The target was the ribonuclease P protein component of Capnocytophaga canimorsus: MKTTDKAFGFPKSEKICSRKQIERLFTQGKKIQLFPLTLVYCSMNDFEQEVHFKVLMSVPKRNFKKAVHRNRIKRLMRENYRLQKQILEQIPDKYGFAFIFQGREMPDFKFVSERMKACFEKFIQEVS

The starting binder was a nanobody, numbered here sequentially along its chain: QVQLVETGGGLVQPGGSLRLSCTASGFIFDINVATWYRQAPGKQRELVAVIIEEYDIINYTDSVRGRFTISRDNTKNMVYLQMNSLKPEDTAVYYCNVGFDDSWGQGTQVTVSS

The site on the target comprised a helix bearing Arg19, Ile22, Glu23, Phe26 and Thr27, strands carrying Lys31, Val40, Leu56 and Ile100, and a polar rim including Arg62 and Gln102. The binder's CDR2 lay along the helix, CDR3 reached the strands, and CDR1 faced the rim. All structures and binding changes were computed, reflecting a model's assessment of each variant's interface rather than any measurement.

The first step swapped aspartate 30 to asparagine in CDR1 and was predicted to be neutral. The aspartate had only grazed the target's Pro60 and Gln102, whereas the amide rested against both and hydrogen-bonded to the Gln102 backbone. Binder Asn77 lost its hydrogen bond to target Arg62, perhaps cancelling the gain. The starting design remained the running best.

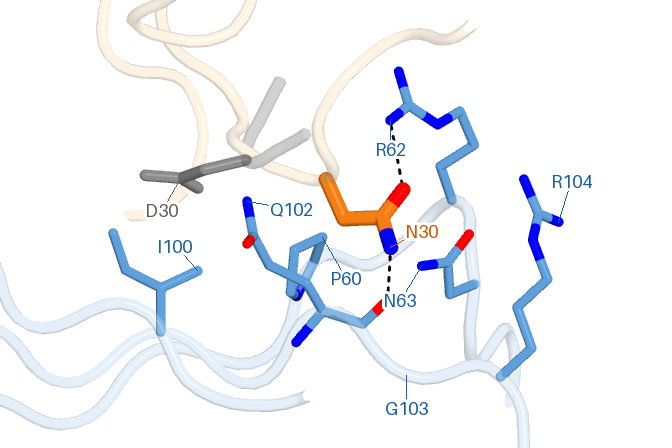
Aspartate 30 to asparagine near target Pro60 and Gln102, with the old side chain gray, the new one orange and target residues blue. In every panel, a dashed line is a polar contact in that particular model; the discussion ignores those that don't recur across predictions.

Swapping valine 50 to glycine, isoleucine 57 to threonine and aspartate 101 to alanine was predicted to diminish binding sharply. Binder Val50 had lain against the target's Glu23 and Thr27, and Ile57 against its Arg19 and Ile22, while Asp101 contributed little contact. The variant could not be placed reliably and was dropped. Stripping nonpolar bulk from the helix contact was a plausible cause.

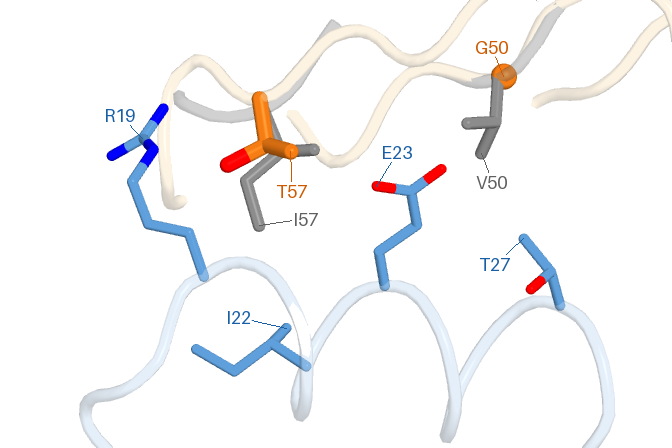
Isoleucine 57 to threonine and valine 50 to glycine, laid onto the earlier pose beside target Arg19, Ile22, Glu23 and Thr27.

The next step combined phenylalanine 29 to leucine, aspartate 30 to alanine, isoleucine 52 to valine and aspartate 101 to phenylalanine, and was predicted to be harmless. Contact with target Gln102 passed from binder position 29 to 30, and the shorter Val52 kept the target's Phe26 but lost its Ile22. The new ring at 101 only brushed target Lys31, while binder Ile31 gained target Ile100. These small exchanges apparently balanced, and none was kept.

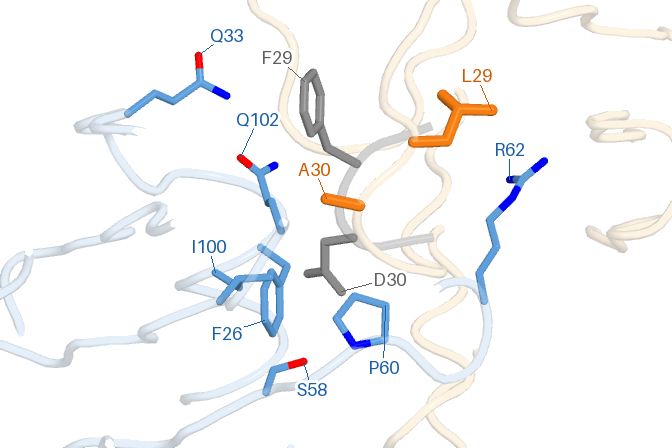
Aspartate 30 to alanine and phenylalanine 29 to leucine near target Pro60, Arg62 and Gln102.

Aspartate 30 to tyrosine, made alone, was expected to enhance affinity. Where the carboxylate had scarcely reached the target, the ring nestled against its Phe26, Pro60 and Ile100, with a hydrogen bond to Ser58. Covering this nonpolar surface seemingly outweighed the loss of a salt bridge between binder Glu54 and target Lys74. The variant became the running best.

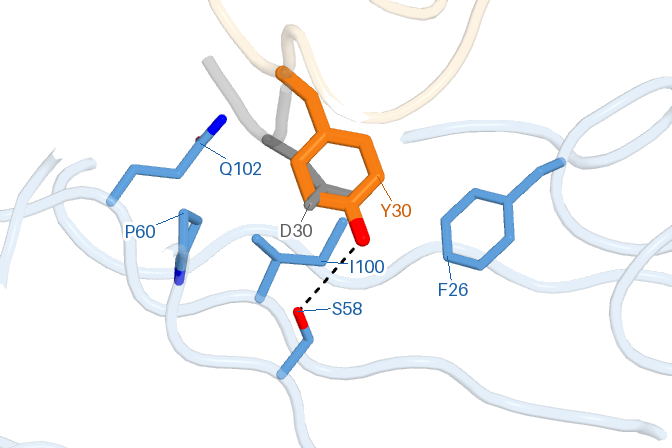
Aspartate 30 to tyrosine among target Phe26, Ser58, Pro60 and Ile100.

Phenylalanine 29 to aspartate, tyrosine 30 to aspartate and phenylalanine 100 to leucine were together predicted to be deleterious. The aspartates formed salt bridges, Asp29 with target Lys31 and Asp30 with target Arg62 and Arg104. However, the tyrosine's nonpolar contacts disappeared, position 100 lost its backbone hydrogen bond to target Lys31, and binder Arg72 came near the like-charged target Arg62. Ion pairs, which compete with water, may have been poor compensation. The running best stood.

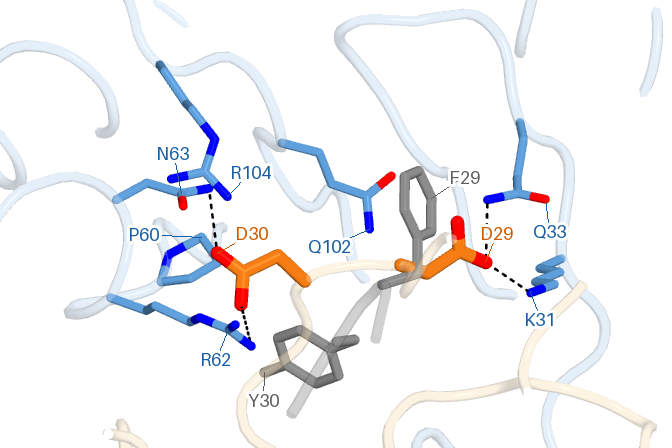
Tyrosine 30 and phenylalanine 29, each to aspartate, near target Lys31, Gln33, Arg62 and Arg104.

A large loss of affinity was expected from tyrosine 30 to tryptophan with isoleucine 52 to leucine. Both original residues had touched the target's Phe26, and no dependable pose emerged without them. The larger ring or the differently branched chain might have fitted badly there, but the two could not be separated. Both were discarded.

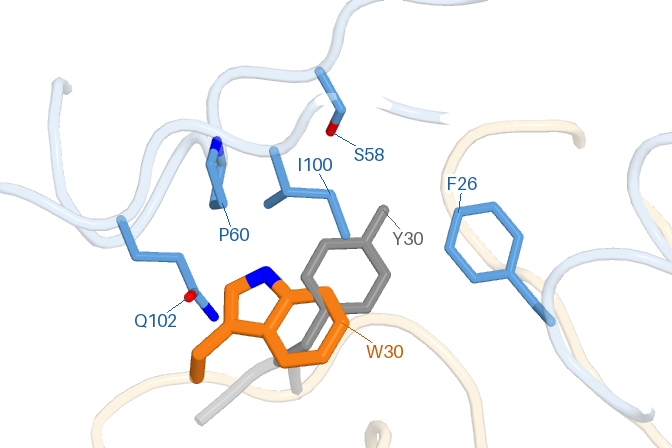
Tyrosine 30 to tryptophan, laid onto the earlier pose near target Phe26, Pro60 and Ile100.

Swapping tyrosine 55 to phenylalanine and aspartate 101 to asparagine was predicted to be beneficial. The CDR2 ring stayed against the target's Ile22 and Leu56, though a backbone hydrogen bond to its Arg19 lapsed. Position 101 lost its faint contact with target Lys31, which paired with binder Asp102. A ring without a hydroxyl may have suited its nonpolar neighbours, but the contacts gave no clear explanation. Both swaps joined the running best.

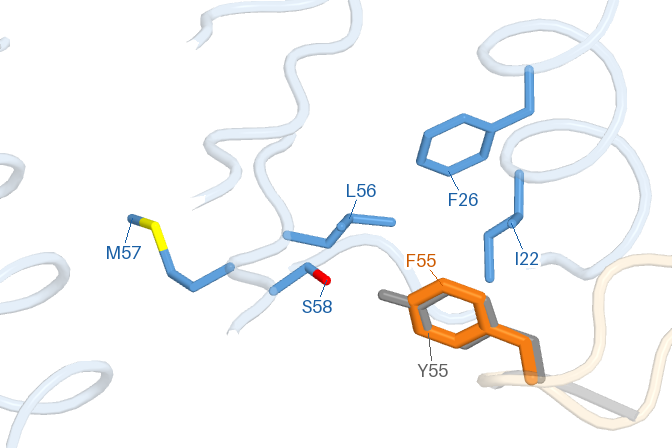
Tyrosine 55 to phenylalanine beside target Ile22, Phe26 and Leu56.

Tyrosine 30 to asparagine, asparagine 32 to glycine, glycine 99 to phenylalanine and phenylalanine 100 to leucine were jointly predicted to boost binding. The pose shifted, and position 99, previously without steady contact, set its ring among the target's Phe26, Lys31, Thr38, Val40 and Ile100, taking over the backbone hydrogen bond to Lys31 from position 100. Binder Leu100 still covered target Phe26, Thr27, Gly29 and Val40.

In CDR1, Asn30 made a backbone hydrogen bond to target Arg62, Gly32 remained marginal, and Phe29 left the strands. Binder Ile31 now met target Phe26 and Ile100, which the tyrosine had vacated. Two adjacent nonpolar CDR3 residues probably covered the patch better than one, although no swap was isolated. All four were carried forward.

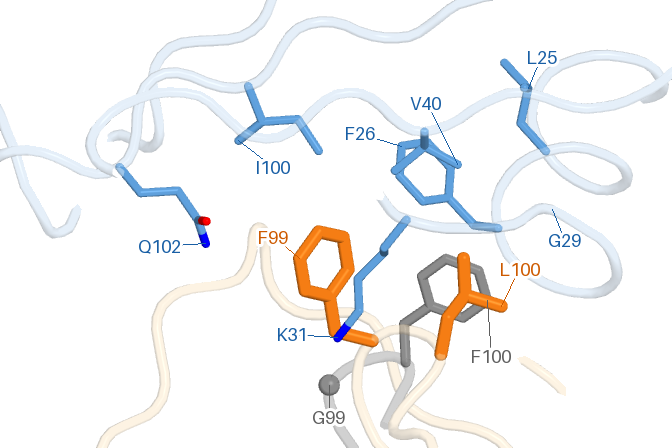
Phenylalanine 100 to leucine and glycine 99 to phenylalanine near target Phe26, Lys31, Val40 and Ile100.

Aspartate 102 to glutamate was predicted to leave binding about the same. In the shifted pose neither acid had a steady partner on the target, so the extra length presumably had nothing to reach. The aspartate was retained.

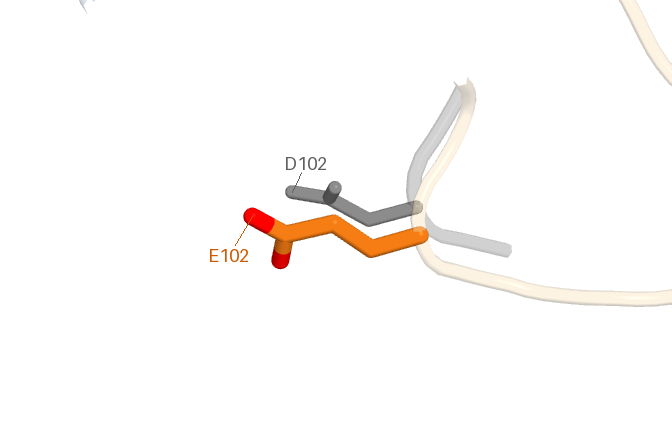
Aspartate 102 to glutamate, with no target residue close enough to be drawn.

The combination of glycine 32 to glutamine, aspartate 56 to glutamate and leucine 100 to glycine was predicted to be very harmful. Removing the leucine uncovered the target's Phe26 and Val40, and the pose moved. Binder Ile31 lost its nonpolar partners, and Phe99 its hydrogen bond to target Lys31. Gln32 added little, and new polar contacts from binder Glu54 and Glu56 apparently could not compensate. The variant was set aside.

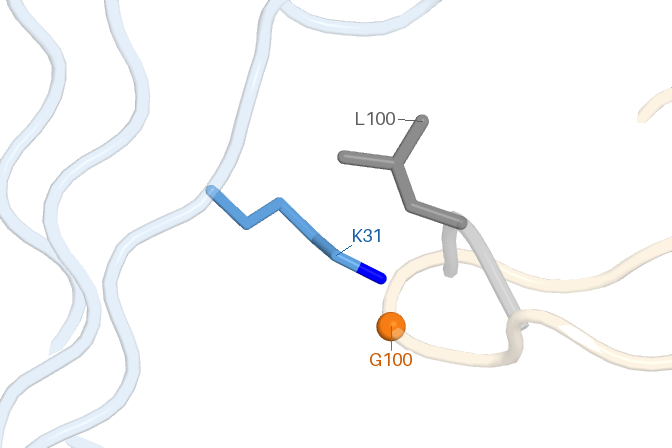
Leucine 100 to glycine near target Lys31, with the old binder laid onto the new pose.

Isoleucine 52 to methionine, phenylalanine 99 to tyrosine and leucine 100 to phenylalanine were expected to reduce affinity greatly. All three original residues had bordered the target's Phe26, and the variant had no trustworthy pose. Crowding or a buried hydroxyl could have been responsible, although phenylalanine at 100 had been accommodated beside the earlier Gly99. The running best was unchanged.

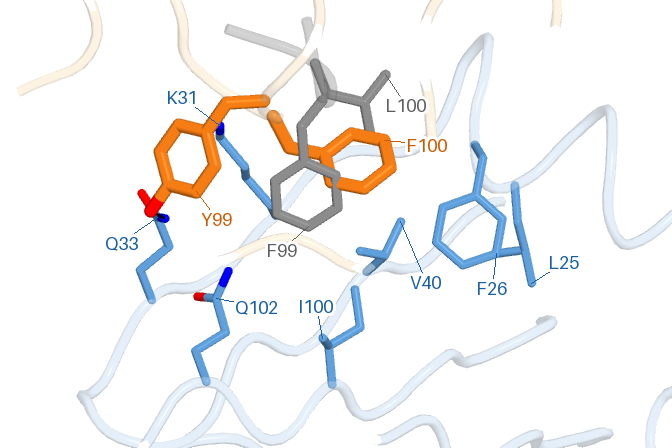
Leucine 100 to phenylalanine and phenylalanine 99 to tyrosine near target Phe26, Lys31 and Val40.

Asparagine 101 to serine with aspartate 102 to glutamate was predicted to be neutral. Position 101 just skimmed target Lys31 in either form, and 102 again had no lasting contact. This end of CDR3 appeared peripheral, and neither swap was adopted.

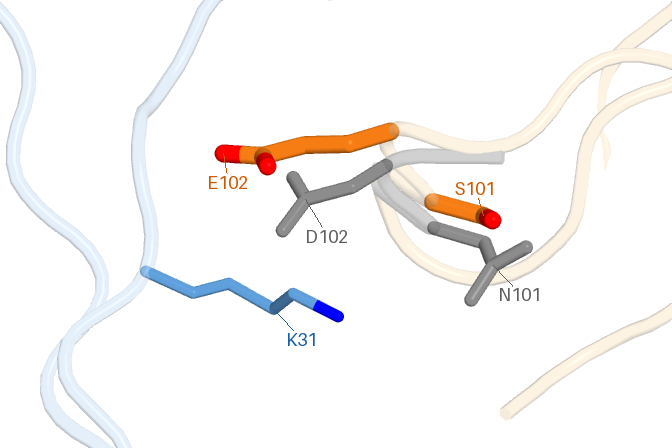
Asparagine 101 to serine and aspartate 102 to glutamate near target Lys31.

Swapping phenylalanine 29 to aspartate, isoleucine 31 to valine and glutamate 53 to glutamine was predicted to be helpful. Position 29 exchanged contact with target Gln102 for a backbone hydrogen bond to target Arg62. Val31 preserved the packing against the target's Phe26 and Ile100, and position 53 stayed marginal. Binder Asn30 gained a hydrogen bond to target Gln102, while binder Glu54 met target Pro60 and bonded to the Lys61 backbone. The gain plausibly came from a closer fit along the polar rim, and this became the running best.

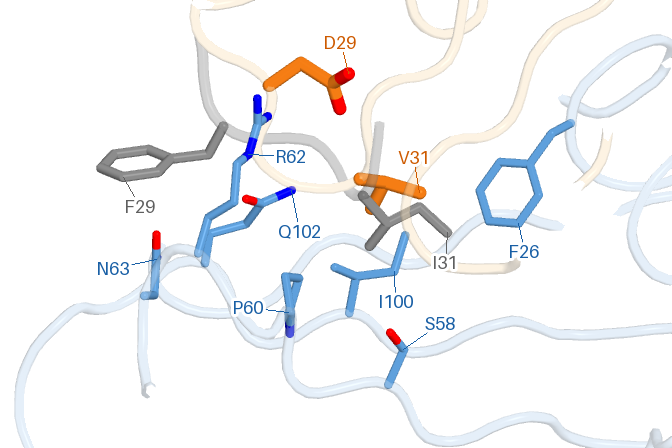
Isoleucine 31 to valine and phenylalanine 29 to aspartate near target Phe26, Arg62, Ile100 and Gln102.

Isoleucine 52 to methionine, aspartate 56 to tryptophan, phenylalanine 99 to isoleucine and leucine 100 to histidine were predicted to diminish binding severely. Met52 added contact with target Glu23, and Trp56 merely kept a backbone hydrogen bond to target Arg19. Ile99 reached only the target's Phe26 and Val40, and the more polar His100 left both for its Lys31 and Thr38. Thinner coverage of the nonpolar patch was the likeliest cause, and the swaps were rejected.

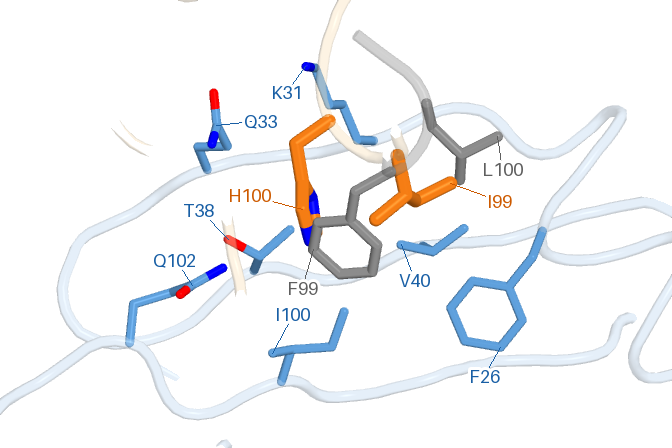
Leucine 100 to histidine and phenylalanine 99 to isoleucine near target Phe26, Lys31, Thr38 and Val40, with the old binder laid onto the new pose.

On its own, phenylalanine 55 to aspartate was predicted to be harmful. The ring had spanned the target's Ile22, Phe26 and Leu56, whereas the aspartate reached only Ile22. A short, charged side chain seemed ill suited to this nonpolar surface, and the phenylalanine stayed.

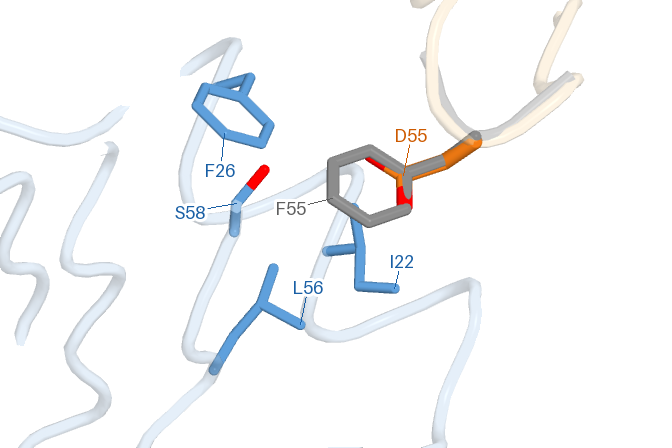
Phenylalanine 55 to aspartate beside target Ile22, Phe26 and Leu56.

The best design overall had a confidently modelled interface and was predicted to bind far better than the start. It differed by Asp29, Asn30, Val31, Gly32, Gln53, Phe55, Phe99, Leu100 and Asn101.

Its sequence was: QVQLVETGGGLVQPGGSLRLSCTASGFIDNVGVATWYRQAPGKQRELVAVIIQEFDIINYTDSVRGRFTISRDNTKNMVYLQMNSLKPEDTAVYYCNVFLNDSWGQGTQVTVSS

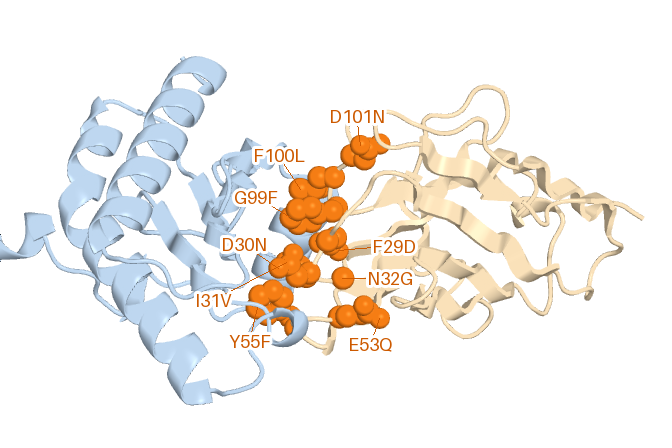
The final complex, with the target pale blue, the binder pale orange and side chains differing from the start as orange spheres.

Overall, the predictions favored nonpolar coverage of the target's Phe26 and its neighbours Ile22, Val40, Leu56 and Ile100. The binder supplied this through phenylalanines at 55 and 99, leucine at 100, and branched aliphatic residues at 31, 33, 50, 52 and 57. At the edges, the favored design used small polar residues, with binder Asp29 and Asn30 hydrogen-bonding along the rim around target Arg62, and Asp56 and Asn59 meeting target Arg19 and Glu23. Binder positions 101 and 102 appeared tolerant. The predictions argued against aspartate at 55 and, less directly because the swaps came in groups, against shrinking 50 and 57, placing leucine or methionine at 52, replacing Phe99, putting glycine or histidine at 100, or trading nonpolar packing for salt bridges.